# Antibody Fv variants against a DUF3291 domain protein

The binder covers a helical face and the neighbouring strand of a DUF3291 domain-containing protein from Candidatus Pelagibacteraceae, a surface mixing aromatic and charged side chains. All structures and binding outcomes here are computed by a model rather than measured.

Target: MYISITGLKTLNFLSEVKFWWYAIPSFRAAQKANGNVFCETKIAGNYKHTLTAWKSKNDMLEYIHNKVHAKAMINFRTIATGSTFGFESEKIPSWDEAINLWKKNYKEY

Starting Fv: VH: QVQLQQPGAELVMPGASVKLSCKASGYNFLFQVAHWVKQRPGEGLEWIGEIIPINDETNDNQKFKGKATLTVDKSSSTAYMQLSSLTSEDSAVYYCARTNGYYGSTNVFDYWGQGTSVTVSS VL: DIQMTQSPSSLSASLGGKVTITCKASQDIDYKVAWYQHKPGKGPRLLIHYASRLHPGIPSRFSGSGSGRDYSFSISNLEPVDIATYYCLQTVDPYTFGAGTKLELK

This is the structural model for those sequences.
Amino acid sequence: MYISITGLKTLNFLSEVKFWWYAIPSFRAAQKANGNVFCETKIAGNYKHTLTAWKSKNDMLEYIHNKVHAKAMINFRTIATGSTFGFESEKIPSWDEAINLWKKNYKEY
Amino acid sequence: QVQLQQPGAELVMPGASVKLSCKASGYNFLFQVAHWVKQRPGEGLEWIGEIIPINDETNDNQKFKGKATLTVDKSSSTAYMQLSSLTSEDSAVYYCARTNGYYGSTNVFDYWGQGTSVTVSS
Amino acid sequence: DIQMTQSPSSLSASLGGKVTITCKASQDIDYKVAWYQHKPGKGPRLLIHYASRLHPGIPSRFSGSGSGRDYSFSISNLEPVDIATYYCLQTVDPYTFGAGTKLELK
């Protein structure tokens, strides 16, 4: 099972509306994606986190290349900063574990 | 408190249209997906379709193509479903529901309206 | 569409007992099943999601299990308030419900 943890922070208040315009359809696409077995969000501090679990890394990669997600990623570059971290696991981490792993492995996006 | 308010009943004529409402409160309507579900008397539940309020994007069950049209009014946090060309087959209870955004899979209906009973007079 | 074959169609059981309801999907659904309680005059109530996860506020006497195509839902320590119709729902698009199981107490 492949786990993906994303955290995004919008650059300013005016970027929030644009963020949600693209983020909500992208999240909905993840919920429906082939091989997705878990999909949750959480806001922690200034970061909007997404935690997803997939049957395989290939299933997640197919979602990432989806038109809806690709469109969201292009627009996020102008309105947000953040990082994504992925790994293999037998279990879906708790939110505390996920955020700690994400912080430890942060790479500017 | 999350609530989805629906009128209790609608009596309509064959061949007419009806527009059913579902007023949301207690959550950010733009952030959750709204759904509609049909239940005929003595039968099970059948999913009609969904709408994303922030961008009006819909995904409909093909069985209801041309029958059901989903819309929202963002300012009043209200989802609508219009049923067209009504027949006795459309006599049912119609529920609105939302997709859960907080825990586990967010692709489940965690809150439902009480349903609107639509009766198409014969 | 993915078909959900729910059984039995009805159950009769004693207070304090245990019942089990099953749903079989026409294809592998990767734990994407929810269980609902439906009482007349009310909207359905979510009990279990992702095959085995208890929805917040739902008593632990409700449980779910299964994988692949085969899923089960159980109620332990039956109470009078458990009289209802129970549905499984697969959440792969398009969504489909099982036909329902009507629970009665003896």
């Amino acid at each position: 099972m492949y786990i993906s943890i994303t955290g995004l922070k919008t650059l300013n208040f005016l970027s929030e509306v644009k963020f949600w315009w693209y983020a909500i359809p992208s999240f909905r696409a993840a919920q429906k994606a082939n091989g997705n077995v878990f999909c949750e969000t959480k806001i922690a501090g200034n970061y909007k986190h997404t935690l997803t679990a997939w049957k395989s890394k290939n299933d997640m990669l197919e979602y990432i290349h989806n038109k809806v997600h690709a469109k969201a990623m292009i627009n996020f570059r102008t309105i947000a900063t953040g990082s994504t971290f992925g790994f293999e696991s037998e279990k879906i981490p708790s939110w505390d574990e996920a955020i700690n792993l994400w912080k430890k492995n942060y790479k500017e996006y | 408190q999350v609530q989805l308010q629906q009128p209790g009943a609608e009596l309509v004529m064959p061949g007419a249209s009806v527009k059913l409402s579902c007023k949301a409160s207690g959550y950010n309507f733009l952030f959750q997906v709204a759904h509609w579900v049909k239940q005929r008397p003595g039968e099970g539940l059948e999913w009609i379709g969904e709408i994303i309020p922030i961008n009006d994007e819909t995904n409909d069950n093909q069985k209801f193509k041309g029958k059901a049209t989903l819309t929202v009014d963002k300012s009043s946090s209200t989802a609508y479903m219009q049923l067209s060309s009504l027949t006795s087959e459309d006599s049912a209870v119609y529920y609105c529901a939302r997709t859960n955004g907080y825990y586990g899979s967010t692709n489940v209906f965690d809150y439902w309206g009480q349903g609107t009973s639509v009766t198409v007079s014969s | 569409d993915i078909q959900m074959t729910q059984s039995p169609s009805s159950l009769s059981a004693s207070l304090g007992g245990k019942v089990t309801i099953t749903c079989k999907a026409s294809q592998d659904i990767d734990y994407k099943v929810a269980w609902y309680q439906h009482k007349p005059g009310k909207g359905p109530r979510l009990l279990i999601h992702y095959a085995s996860r208890l929805h917040p506020g739902i008593p632990s006497r409700f449980s779910g299990s299964g994988s692949g195509r085969d899923y089960s839902f159980s109620i332990s320590n039956l109470e009078p308030v458990d009289i209802a119709t129970y549905y499984c729902l697969q959440t792969v698009d398009p969504y489909t419900f099982g036909a329902g199981t009507k629970l009665e107490l003896k």

Numbering is sequential along each chain. Binder residues carry VH or VL; all others are the target's. Each variant is built on and compared with the reference, the best design so far, initially the starting Fv.

## VH I52E + G104K

VH I52E + G104K gives a large predicted loss, with no reliable pose. In the reference, VH I52 in CDR-H2 rests against R28, and VH G104 in CDR-H3 grazes E40. Both new charges look complementary, so these contacts do not explain the loss.

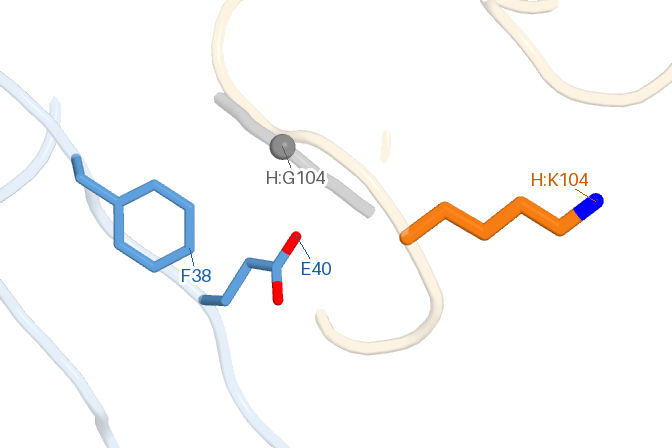
VH G104K overlaid on the reference pose near F38 and E40, with the old residue gray, the new orange and the target blue. The close-ups each come from a single predicted structure, whose polar contacts are dashed; the description keeps to bonds found in a majority of the models.

## VH F31Y + Y102F

VH F31Y + Y102F leaves predicted affinity about level. VH Y31 in CDR-H1 keeps the phenylalanine's packing against W20 and I24. VH F102 contacts W20, T41 and K48 and hydrogen-bonds to T41 through its backbone, whereas the tyrosine had no stable partner. These additions bring no net benefit.

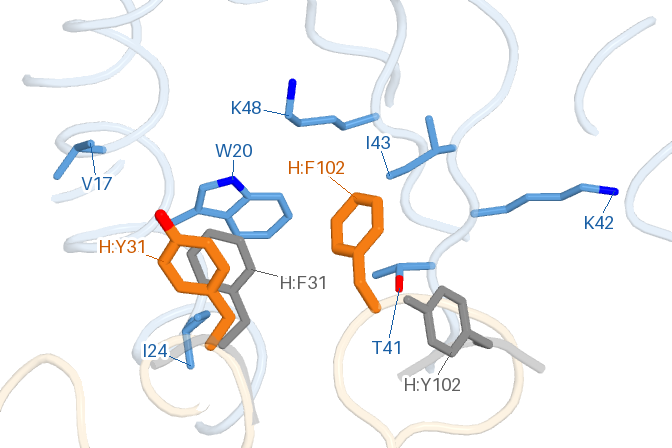
VH F31Y + Y102F near W20, I24, T41 and K48.

## VH I54P + G104T

VH I54P + G104T is predicted to impair binding severely, and placement becomes uncertain. Proline may disturb the packing of VH I54 against W20 and W21, or threonine may crowd the space near E40.

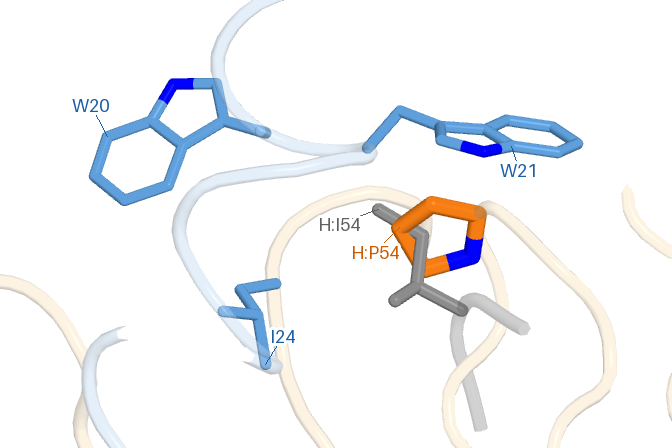
VH I54P beside W20, W21 and I24.

## VH N107Q + VL Y50V

Predicted affinity falls with VH N107Q + VL Y50V, and no dependable pose emerges. VH N107 hydrogen-bonds to R28 and touches Q31, while VL Y50 in CDR-L2 only brushes V37. Either the longer amide or the missing ring could be responsible.

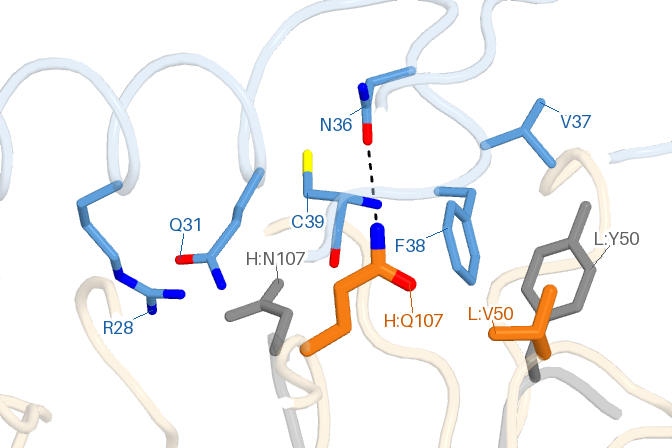
VH N107Q + VL Y50V near R28, Q31 and V37.

## VH Y103G + VL Y50E

VH Y103G + VL Y50E is a poorer predicted binder, without a settled pose. Neither tyrosine makes a substantial target contact in the reference, leaving the cause unclear.

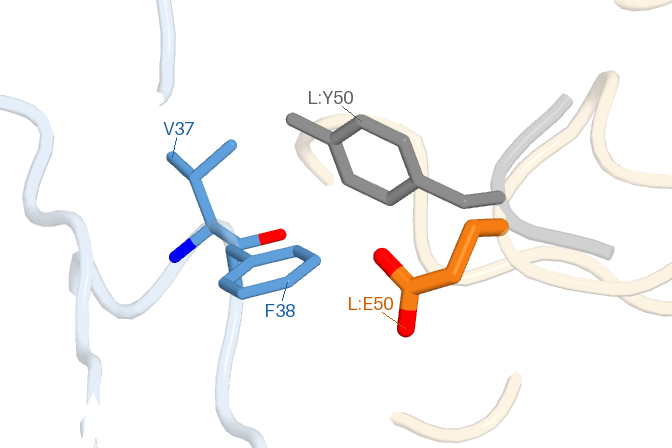
VL Y50E beside V37 and F38.

## VH N107A + VL R53F

VH N107A + VL R53F is predicted to weaken binding sharply, and the complex cannot be placed reliably. Alanine cannot make the asparagine's hydrogen bond to R28, and phenylalanine replaces the flexible arginine lying against F38. Their effects are not separable.

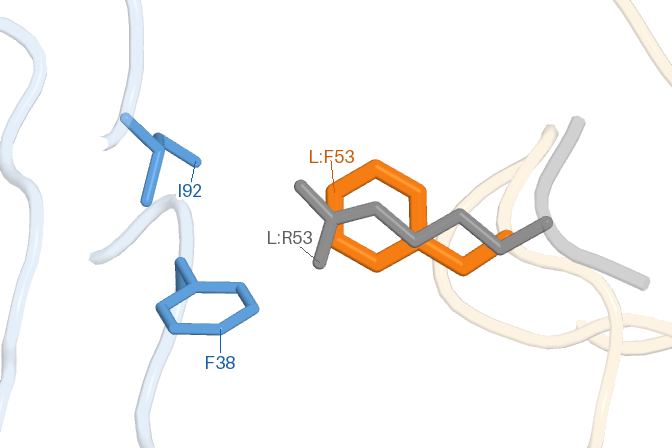
VL R53F near F38 and I92.

## VH I52Y + VL Y50G

A large predicted loss follows VH I52Y + VL Y50G, with no trustworthy pose. A bulky ring may not fit where VH I52 meets R28, and glycine removes the VL side chain near V37.

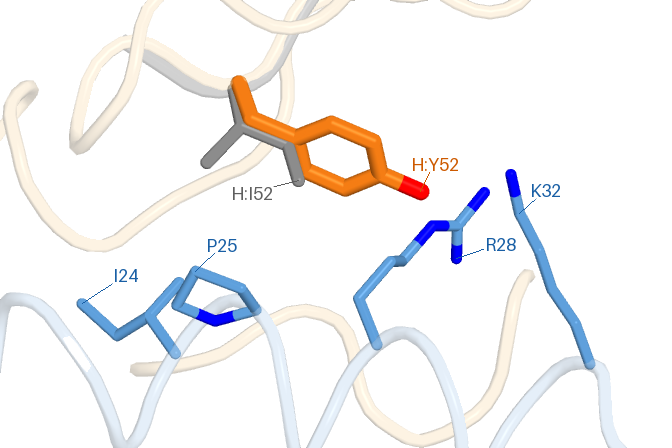
VH I52Y overlaid on the reference pose near I24, P25, R28 and K32.

## VH Y102T + Y103Q

VH Y102T + Y103Q yields a predicted gain and becomes the reference. Neither tyrosine engaged the target steadily; now both positions hydrogen-bond to T41 through their backbones, and VH T102 packs against W20. Smaller side chains plausibly let CDR-H3 settle along the strand.

Elsewhere, VH S105 bonds to E40, VL K32 adds a bond to N36, and VH I52 shifts from R28 to I24. VH F31 leaves I24, and VH E50 loses its salt bridge to target K32.

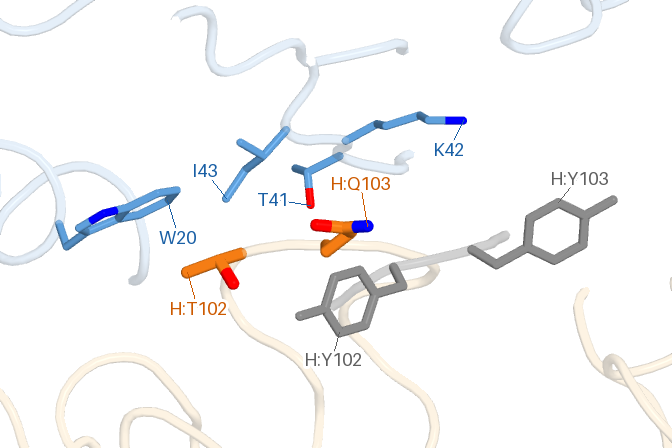
VH Y102T + Y103Q near W20, T41, K42 and I43.

## VH E57A + G104H

Predicted affinity drops steeply with VH E57A + G104H, leaving the pose unresolved. VH E57 only skims P25, but VH G104 now forms a backbone-to-backbone hydrogen bond with T41. A side chain may fit poorly so close to the strand, although alanine's contribution is unknown.

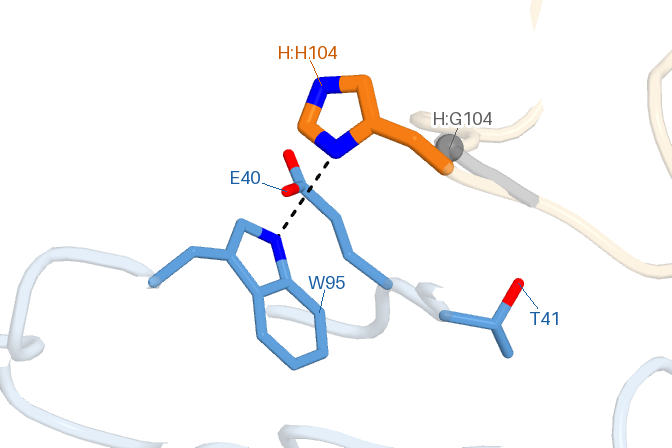
VH G104H near E40, T41 and W95.

## VH G101A + VL D30Y

VH G101A + VL D30Y is predicted to improve binding and is carried forward. VH A101 turns glancing contacts into packing against I24 and adds a backbone bond to T41. VL Y30 in CDR-L1 keeps the V37 contact and exchanges the K55 salt bridge for packing. Added nonpolar contact may help at either site.

VH Q103 gains a bond to the I43 backbone, and VH T106 a backbone bond to R28. VH S105 releases E40, and VL Y50 moves its backbone partner from C39 to V37.

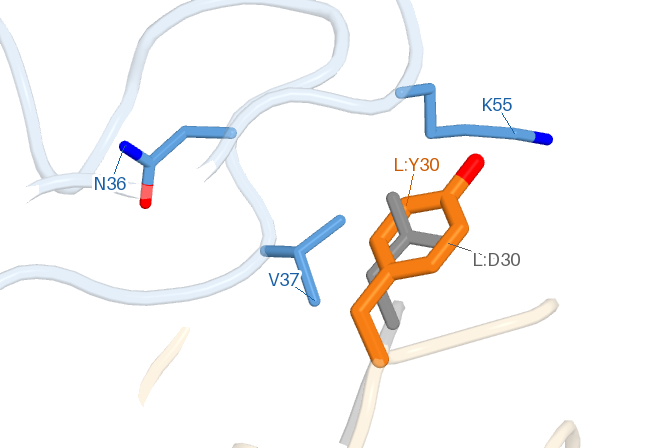
VL D30Y beside N36, V37 and K55.

## VH N107A + VL V92K

VH N107A + VL V92K is a better predicted binder and takes over as the reference. By now VH N107 only packs against Q31, which alanine also does. VL K92 in CDR-L3 hydrogen-bonds to the backbone of target K32, where valine had no steady contact. Alanine's different showing here may reflect its new partner mutation or the asparagine's already absent R28 bond.

VH T106 gains packing against F27, VL Y50 returns to C39, and VL R53 loses a salt bridge to E40.

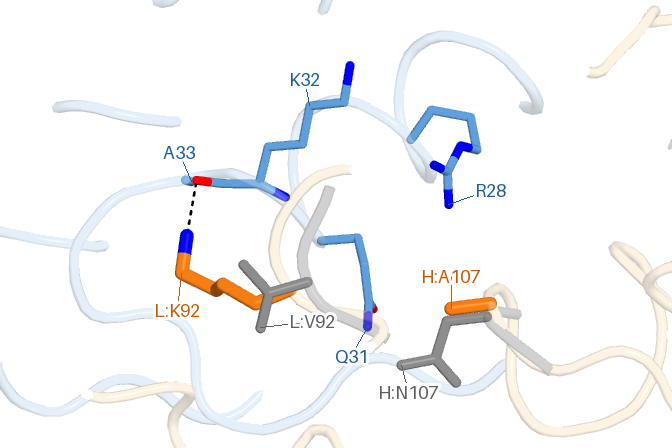
VH N107A + VL V92K near R28, Q31, K32 and A33 of the target.

## VH N55V + T102F

VH N55V + T102F causes a large predicted loss. VH V55 still touches W21 but cannot hydrogen-bond to its backbone as asparagine does. VH F102 contacts W20 and I43 but lacks threonine's backbone bond to T41. Phenylalanine made that bond in an earlier variant, so any penalty from the ring probably depends on context.

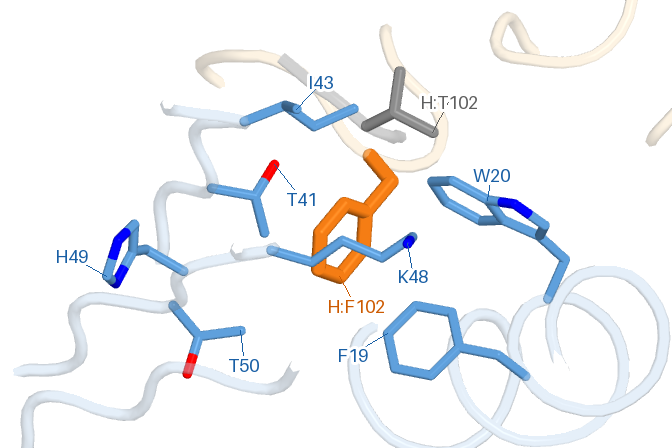
VH T102F near W20, T41 and I43.

## VL Y50D + R53N

VL Y50D + R53N is a much poorer predicted binder. VL Y50 packs against F38 and hydrogen-bonds to Q31 and the C39 backbone. Aspartate loses all this and sits close to E40, probably repelling it. VL N53 also gives up the arginine's contact with F38.

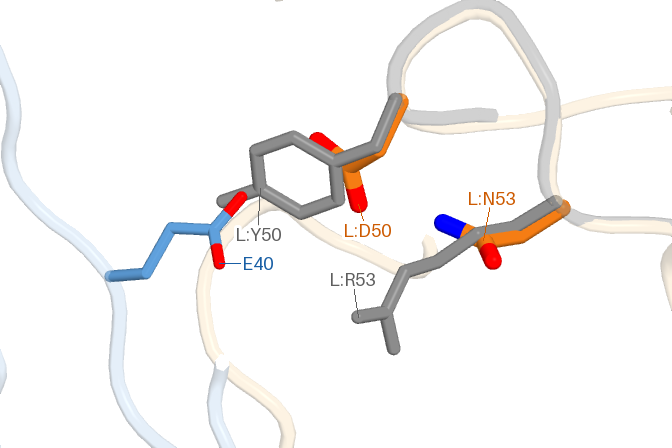
VL Y50D + R53N near E40.

## VL Y50H + D93L

VL Y50H + D93L is predicted to weaken binding greatly. Histidine retains F38 packing but neither hydrogen bond, suggesting that a ring alone is insufficient. VL L93 touches target K32 as aspartate did, though without a complementary charge. VH N55 also loses its bond to W21.

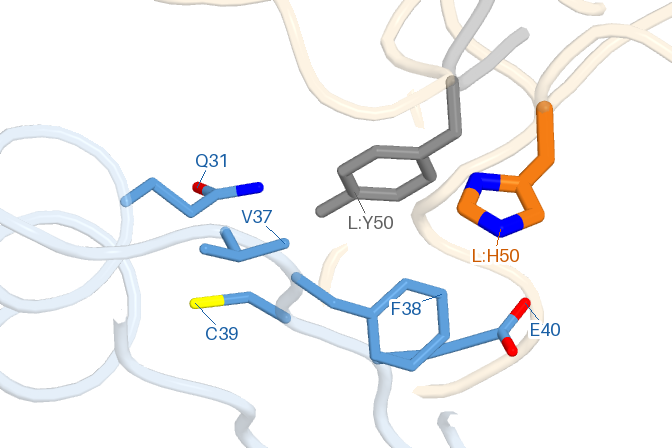
VL Y50H near Q31, F38 and C39.

## VH G104R + T106E

With VH G104R + T106E, predicted affinity falls. VH R104 preserves the T41 backbone bond but brings positive charge near K42. VH E106 keeps the bond to C39, loses packing against F27 and C39, and approaches E40. Both like-charge pairings probably hurt, and VH A101 loses its T41 bond.

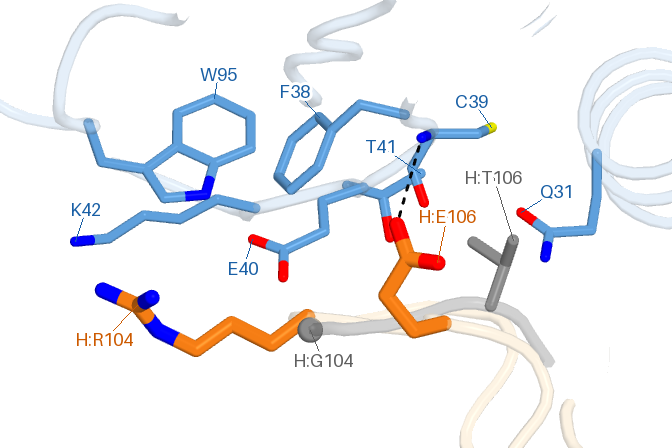
VH G104R + T106E near C39, E40, T41 and K42.

## What the target wants from a binder

The best design carries VH G101A + Y102T + Y103Q + N107A and VL D30Y + V92K, and is a far better predicted binder than the start.

Final Fv: VH: QVQLQQPGAELVMPGASVKLSCKASGYNFLFQVAHWVKQRPGEGLEWIGEIIPINDETNDNQKFKGKATLTVDKSSSTAYMQLSSLTSEDSAVYYCARTNATQGSTAVFDYWGQGTSVTVSS VL: DIQMTQSPSSLSASLGGKVTITCKASQDIYYKVAWYQHKPGKGPRLLIHYASRLHPGIPSRFSGSGSGRDYSFSISNLEPVDIATYYCLQTKDPYTFGAGTKLELK

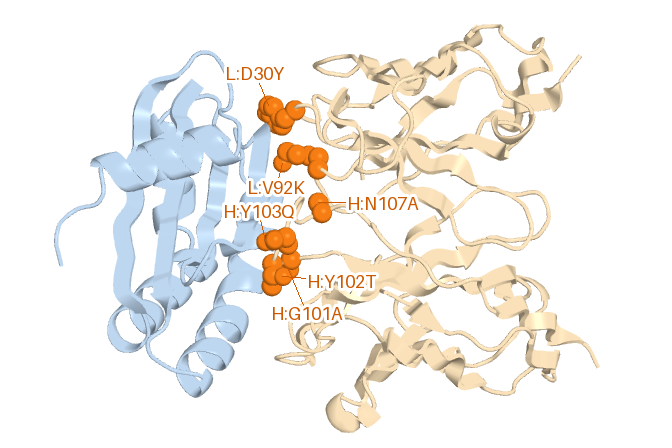
The final complex, with the target pale blue, the binder pale orange and mutated side chains as orange spheres.

The predictions favor a CDR-H3 whose backbone bonds to T41, with alanine, threonine, glutamine and glycine at VH 101–104, and a neutral VH T106 against F27 and C39. On the helix, they favor nonpolar VH F31, I52 and I54 covering W20, W21 and I24, with VH N55 bonding to the W21 backbone. VH E50 and VL Y95 supply polar partners for R28, and the small VH A107 suffices against Q31.

In VL, the favored design has aromatic Y30 against target V37 and K55, lysines at 32 and 92 donating backbone-directed hydrogen bonds, and Y50 and R53 on target F38.

The predictions argue against like charges near E40 or K42 and against replacing VH G104 or VL Y50, since every variant doing so fares worse. Because all mutations come in pairs, these single-position preferences remain inferences.